The target is a putative ArsR family transcriptional regulator from Halapricum.

Target sequence: MREPIMDECLQLLADGRRRRVIRCLQAAGETTVEDLTVRLLADSPDNSREKIHAELHHTHLPKLQSYGIVEYDRDSGAVQYHAHDGLEQVMDSLPVQTIVPPVKAGNR

Starting minibinder: SEEAFQMYIRHYKVRAQGVDKLKKTPKRDNQERADIREDISYIEQLMALYPDSFPGRLAIWLANQ

Structure prediction before any mutation:
């Protein structure tokens, strides 16, 4: 599977639910769609378990798989994360907090 | 650099998609609209990592499209 280019990384990261999915995968490496659903439900008080699972199954995991970032076995529910350096560098440049440090020399 | 500015344009286009999505989302869908605003803010924070001259350069670039 070809690695995504930076445009594709930005598109993936433009959805906050997908950012949370990727963070869970970074922590776990290997998991199941059921486990991901439980983890995401804890962060999403306005969502149902069924809605989160459906979004993972129909939208997020297939999209991540199309870029080779996950392997998702629909039959077993197994999910394997494949780290992508560019994607992770973008995510690491902005921590969960909204404050973003300046990166250029001197003034901003 | 031109490479950095081209990347900044890519961020702008992704932000523009979010703005359009917000316009198309009904005002009664409070949580969905809040989620979209968070996504726009995320891209804006990434854009803020670029030189302060880039917003002005972008305006010129857009006028020439």

All structures and binding outcomes here were predicted by computer, and none was measured in the lab.

## Candidate 1: R10P + D39A + L46A

In the starting sequence, which served as the first working design, binder R10 formed a salt bridge with target D7, and binder L46 rested on target V90 and L94. Binder D39 lay against target A14 and D15, hydrogen-bonded to the backbone of G16 and paired with R19.

Predicted binding was weaker than for the working design, with no reliable pose. Proline can disrupt a helix and alanine reaches very little, so any of the changes could have contributed.

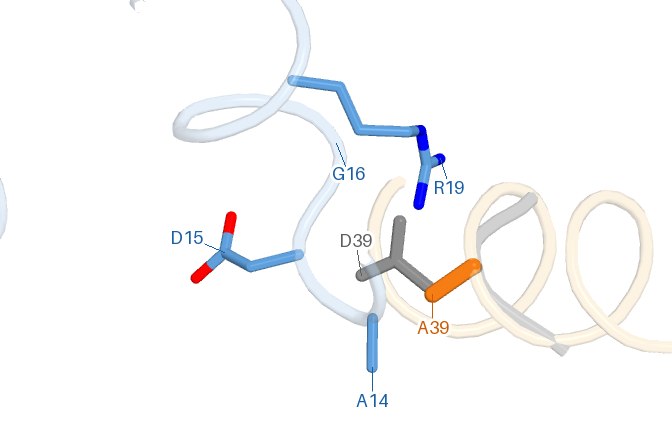
D39A overlaid on the working design's pose, with the old side chain in gray, the new one in orange and target A14, D15, G16 and R19 in blue. Each close-up shows one of several predicted models, with close polar atoms joined by dashes; the text follows the consensus of the predictions, so the two can differ.

## Candidate 2: Q17H

Q17, on the binder's first helix, made a hydrogen bond to target Q11. The candidate was predicted to bind far more loosely than the working design, and its placement was uncertain. Histidine can also hydrogen-bond, but its rigid ring may not reproduce the reach and angle of glutamine's amide.

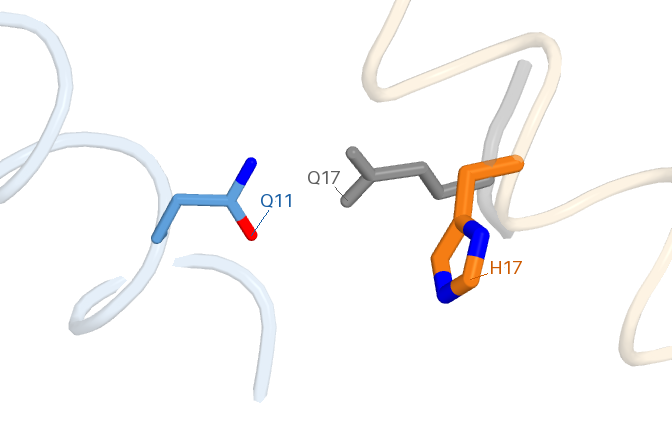
Q17H superimposed on the working design's pose, beside target Q11.

## Candidate 3: N30L + Y42F + D52P

On the binder's second helix, N30 had no consistent partner, while Y42 sat against target L13, R19 and L94. Binder loop residue D52 touched target R108.

Modeled together, the changes appeared to impair binding. No dependable pose emerged, and the loss could not be assigned to one change from this candidate alone.

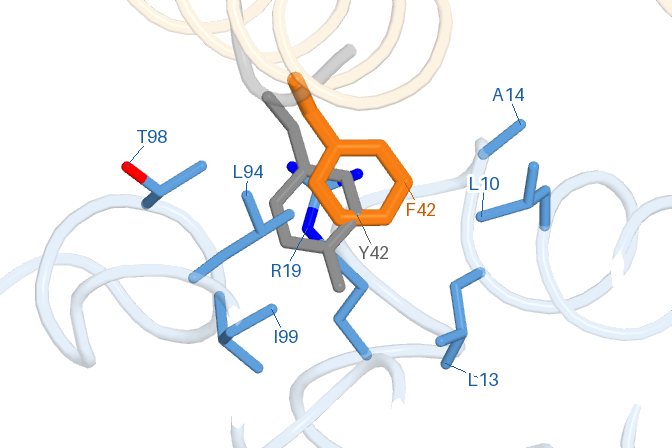
Y42F, with target residues including L13, R19 and L94.

## Candidate 4: N30L + Y42F + Q45M

Here the same changes at binder N30 and Y42 came with one at Q45, which leaned on target L94. The predicted consequence for complex formation was a loss. The binding mode was unresolved, though the overlap with candidate 3 cast suspicion on the shared changes.

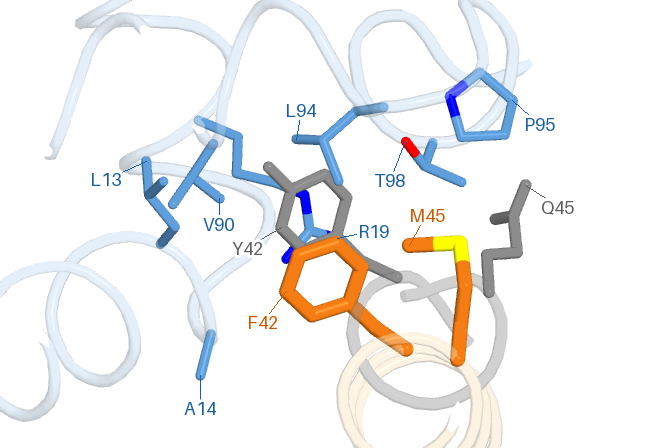
Y42F + Q45M, with target residues including L13, R19, V90 and L94.

## Candidate 5: I43L

I43, on the binder's second helix, only grazed target A14. Computed binding strength for the leucine version was lower than for the working design. It had no trustworthy pose, and so slight an original contact did not explain the drop.

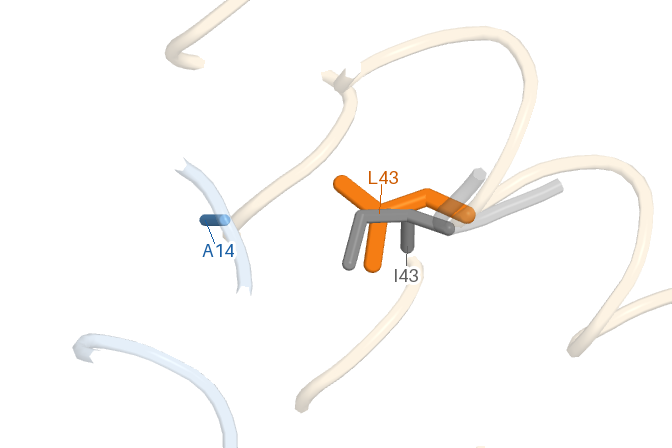
I43L overlaid on the working design's pose, near target A14.

## Candidate 6: D39F

Binder D39 sat close to the like charge of target D15 while bonding to target R19 and the G16 backbone. With phenylalanine there, the binder was expected to be much looser than the working design.

No clear pose was found. Losing the salt bridge and hydrogen bond probably outweighed any relief from charge repulsion, and the ring may also have been too bulky.

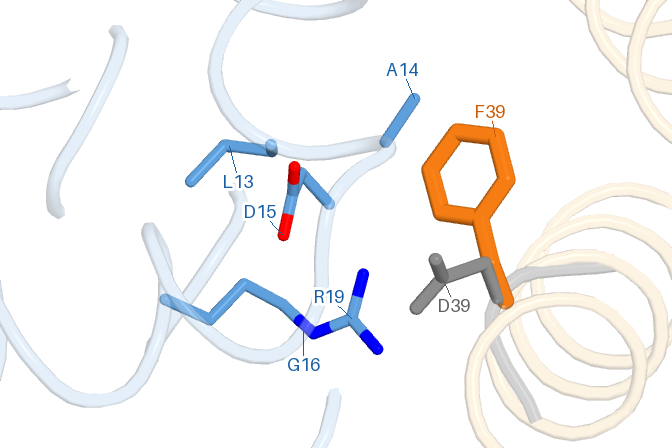
D39F laid onto the working design's pose, among target L13, A14, D15, G16 and R19.

## Candidate 7: Y42F

This change removed only the hydroxyl from binder Y42, the residue lying against target L13, R19 and L94. In the model it severely impaired binding and left the pose uncertain.

The hydroxyl therefore seemed important, although no hydrogen bond to the target was seen that would explain why. Y42F could account for the losses in candidates 3 and 4, though both were milder.

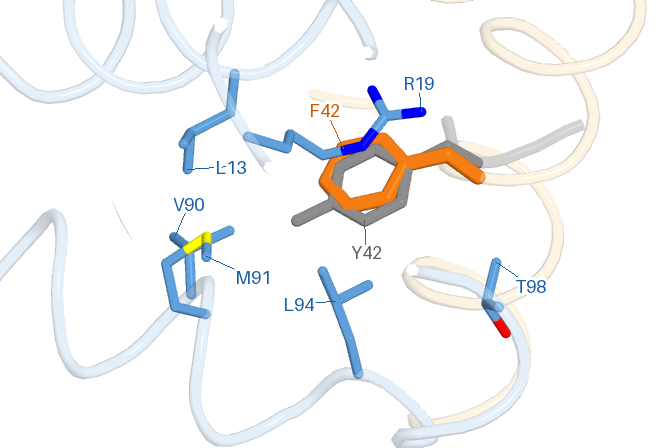
Y42F, with target L13, R19, V90, M91, L94 and T98.

## Candidate 8: G18L

G18, in the binder's first helix, made no lasting contact with the target. The predicted effect on complex formation was a gain, and G18L entered the working design.

The new leucine just brushed target A14. Such a light touch suggests that some of the benefit came from steadying the helix, which leucine generally does better than glycine.

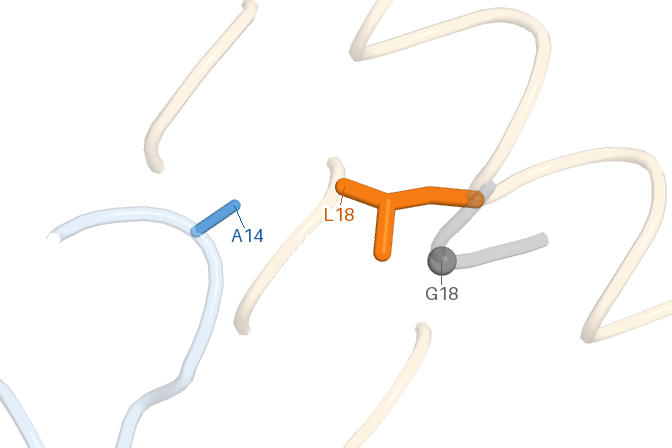
G18L beside target A14.

## Candidate 9: Y42F

The tyrosine change was repeated with L18 in place, where binder Y42 still met target L13, R19 and L94. Predicted affinity fell far below that of the working design, with no settled pose. The gain on the first helix apparently could not make up for the missing hydroxyl.

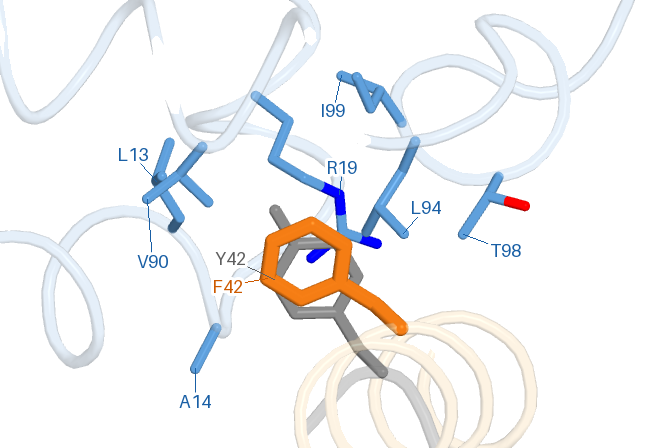
Y42F, with target residues including L13, A14, R19 and L94.

## Candidate 10: M7K + E38Q + L46F

Binder M7 lay against target M6 and L10, binder E38 skimmed target R19, and binder L46 covered target V90 and L94. This candidate was modeled as a much looser binder than the working design.

Its contacts could not be read reliably. A lysine beside nonpolar residues, a lost negative charge near arginine and an oversized ring were all plausible causes, but none was tested alone.

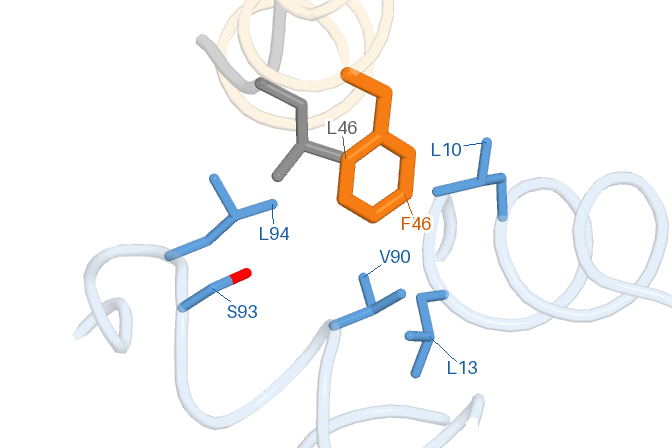
L46F, with target L10, L13, V90, S93 and L94.

## Candidate 11: Y42T

Threonine replaced the binder tyrosine that spanned target L13, R19 and L94. The change appeared to weaken modeled binding sharply, and no credible pose remained.

Threonine carries its hydroxyl close to the backbone and has no ring. Taken with Y42F, this suggested that the position needs both tyrosine's ring and its polar tip.

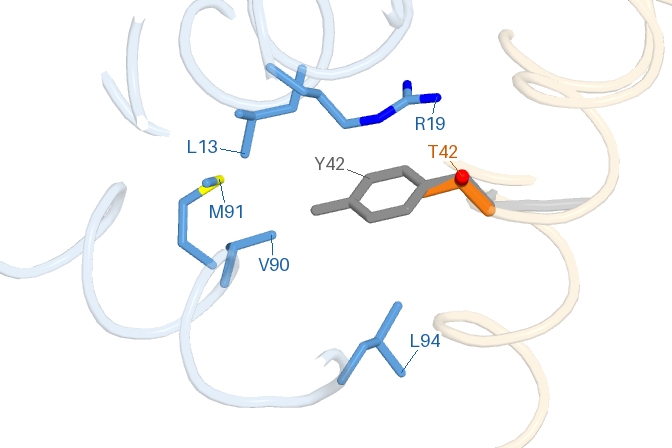
Y42T superimposed on the working design's pose, with target L13, R19, V90, M91 and L94.

## Candidate 12: M7L + R10S + H11I

Along the binder's first helix, M7 touched target M6 and L10, R10 was salt-bridged to target D7, and H11 rested on target L10. The computed result was a gain in binding, and all three changes joined G18L in the working design.

Binder L7 touched only target M6, S10 hydrogen-bonded to target D7, and I11 sat on target L10. Isoleucine may suit that leucine better than polar histidine did, but the credit belongs to the set. The salt bridge was evidently dispensable in this combination.

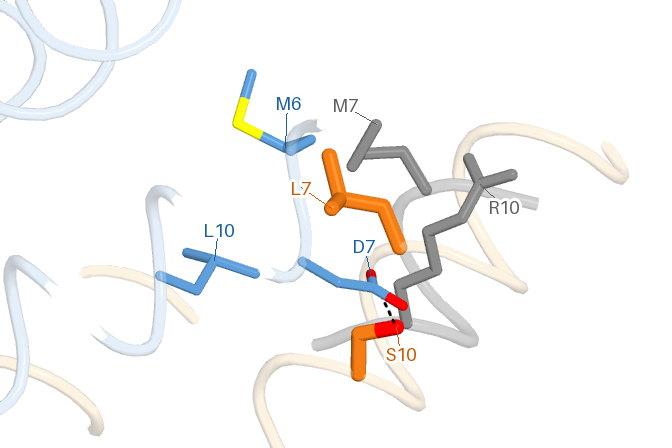
M7L + R10S, with target M6, D7 and L10.

## Candidate 13: I43F

Binder I43 had no persistent target contact in the working design. Predicted binding was stronger with phenylalanine, so I43F was carried forward.

The ring reached target L10, L13 and A14, and binder L18 now nestled against target A14 as well. Phenylalanine probably covered a nonpolar patch that isoleucine, and the leucine of candidate 5, were too small to span.

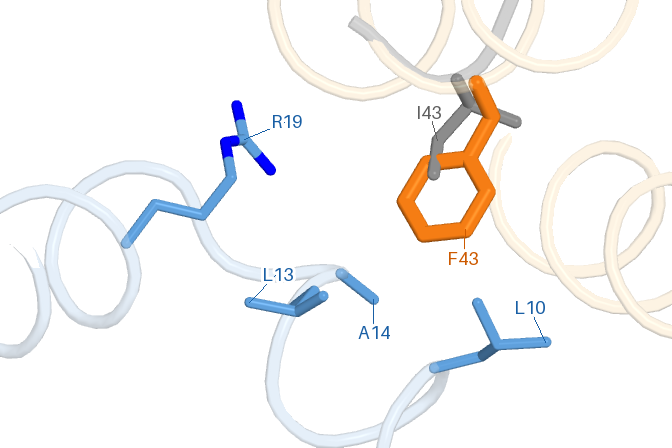
I43F, with target L10, L13, A14 and R19.

## Candidate 14: D39I

Binder D39 still lay against target A14 and D15, bonded to the G16 backbone and R19. The isoleucine version was predicted to bind far less tightly than the working design and could not be placed with confidence. As with phenylalanine, the likely reason was that a nonpolar side chain supplies neither of the carboxylate's bonds.

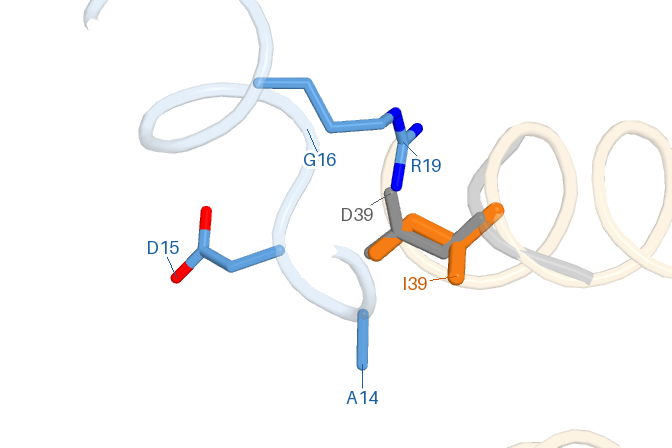
D39I overlaid on the working design's pose, with target A14, D15, G16 and R19.

## Candidate 15: V14R

V14, on the binder's first helix, pressed against target L10. Modeling arginine there appeared to impair binding.

R14 formed a salt bridge with target D7 and leaned on target Q11, but it no longer touched L10, and binder Q17 lost its hydrogen bond to Q11. The new charge pair probably did not repay those losses.

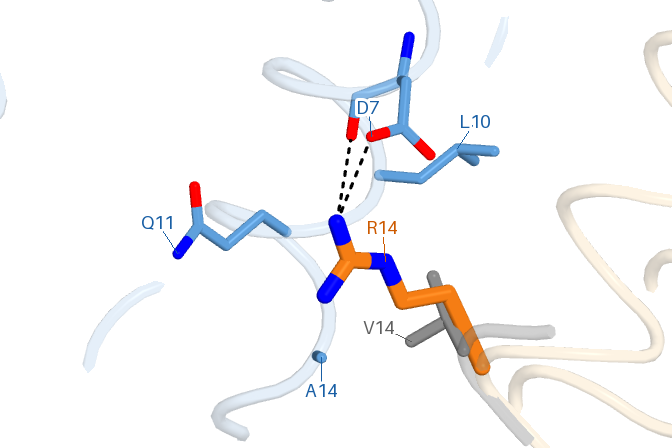
V14R, with target D7, L10, Q11 and A14.

## Candidate 16: F43D

Aspartate replaced the binder ring that covered target L10, L13 and A14. The predicted consequence was a large loss of binding, with no well-defined pose. A short, charged side chain would likely leave that patch uncovered and be costly to bury.

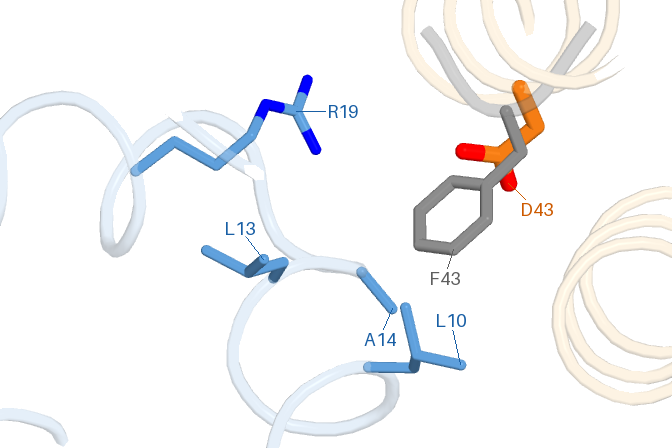
F43D laid onto the working design's pose, with target L10, L13, A14 and R19.

## The final design and what the target favors

The best design was candidate 13, carrying M7L + R10S + H11I + G18L + I43F. It was predicted to bind far better than the start, with a confidently modeled interface.

Final sequence: SEEAFQLYISIYKVRAQLVDKLKKTPKRDNQERADIREDISYFEQLMALYPDSFPGRLAIWLANQ

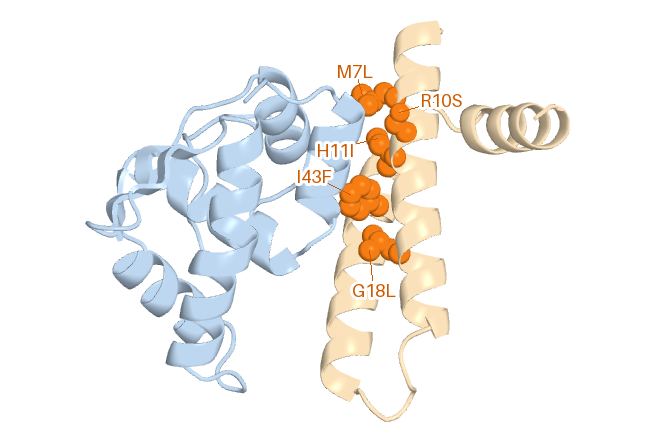
The whole final complex, with the target in pale blue, the binder in pale orange and the side chains that differ from the start as orange spheres.

The predictions favor two binder helices that cover the target's nonpolar surface and hold a few specific polar contacts. On the first helix, that means aliphatic side chains: L7 against target M6, I11 and V14 against target L10, and L18 against target A14. Beside them, binder S10 and Q17 hydrogen-bond to target D7 and Q11, respectively.

On the second helix, they favor aspartate at 39 for target R19 and the G16 backbone, tyrosine at 42 against target R19 and L94, and phenylalanine at 43 over target L10, L13 and A14. Binder E38 pairs with target R20, while binder Q45, L46 and L49 cover the patch formed by target V90, S93 and L94, though none of those four positions was varied alone.

The predictions argue against a nonpolar residue at binder position 39, a small or charged one at 43, glycine at 18 and arginine at 14. They also call for caution with mild-looking swaps, since Q17H and Y42F each caused a large loss of predicted binding.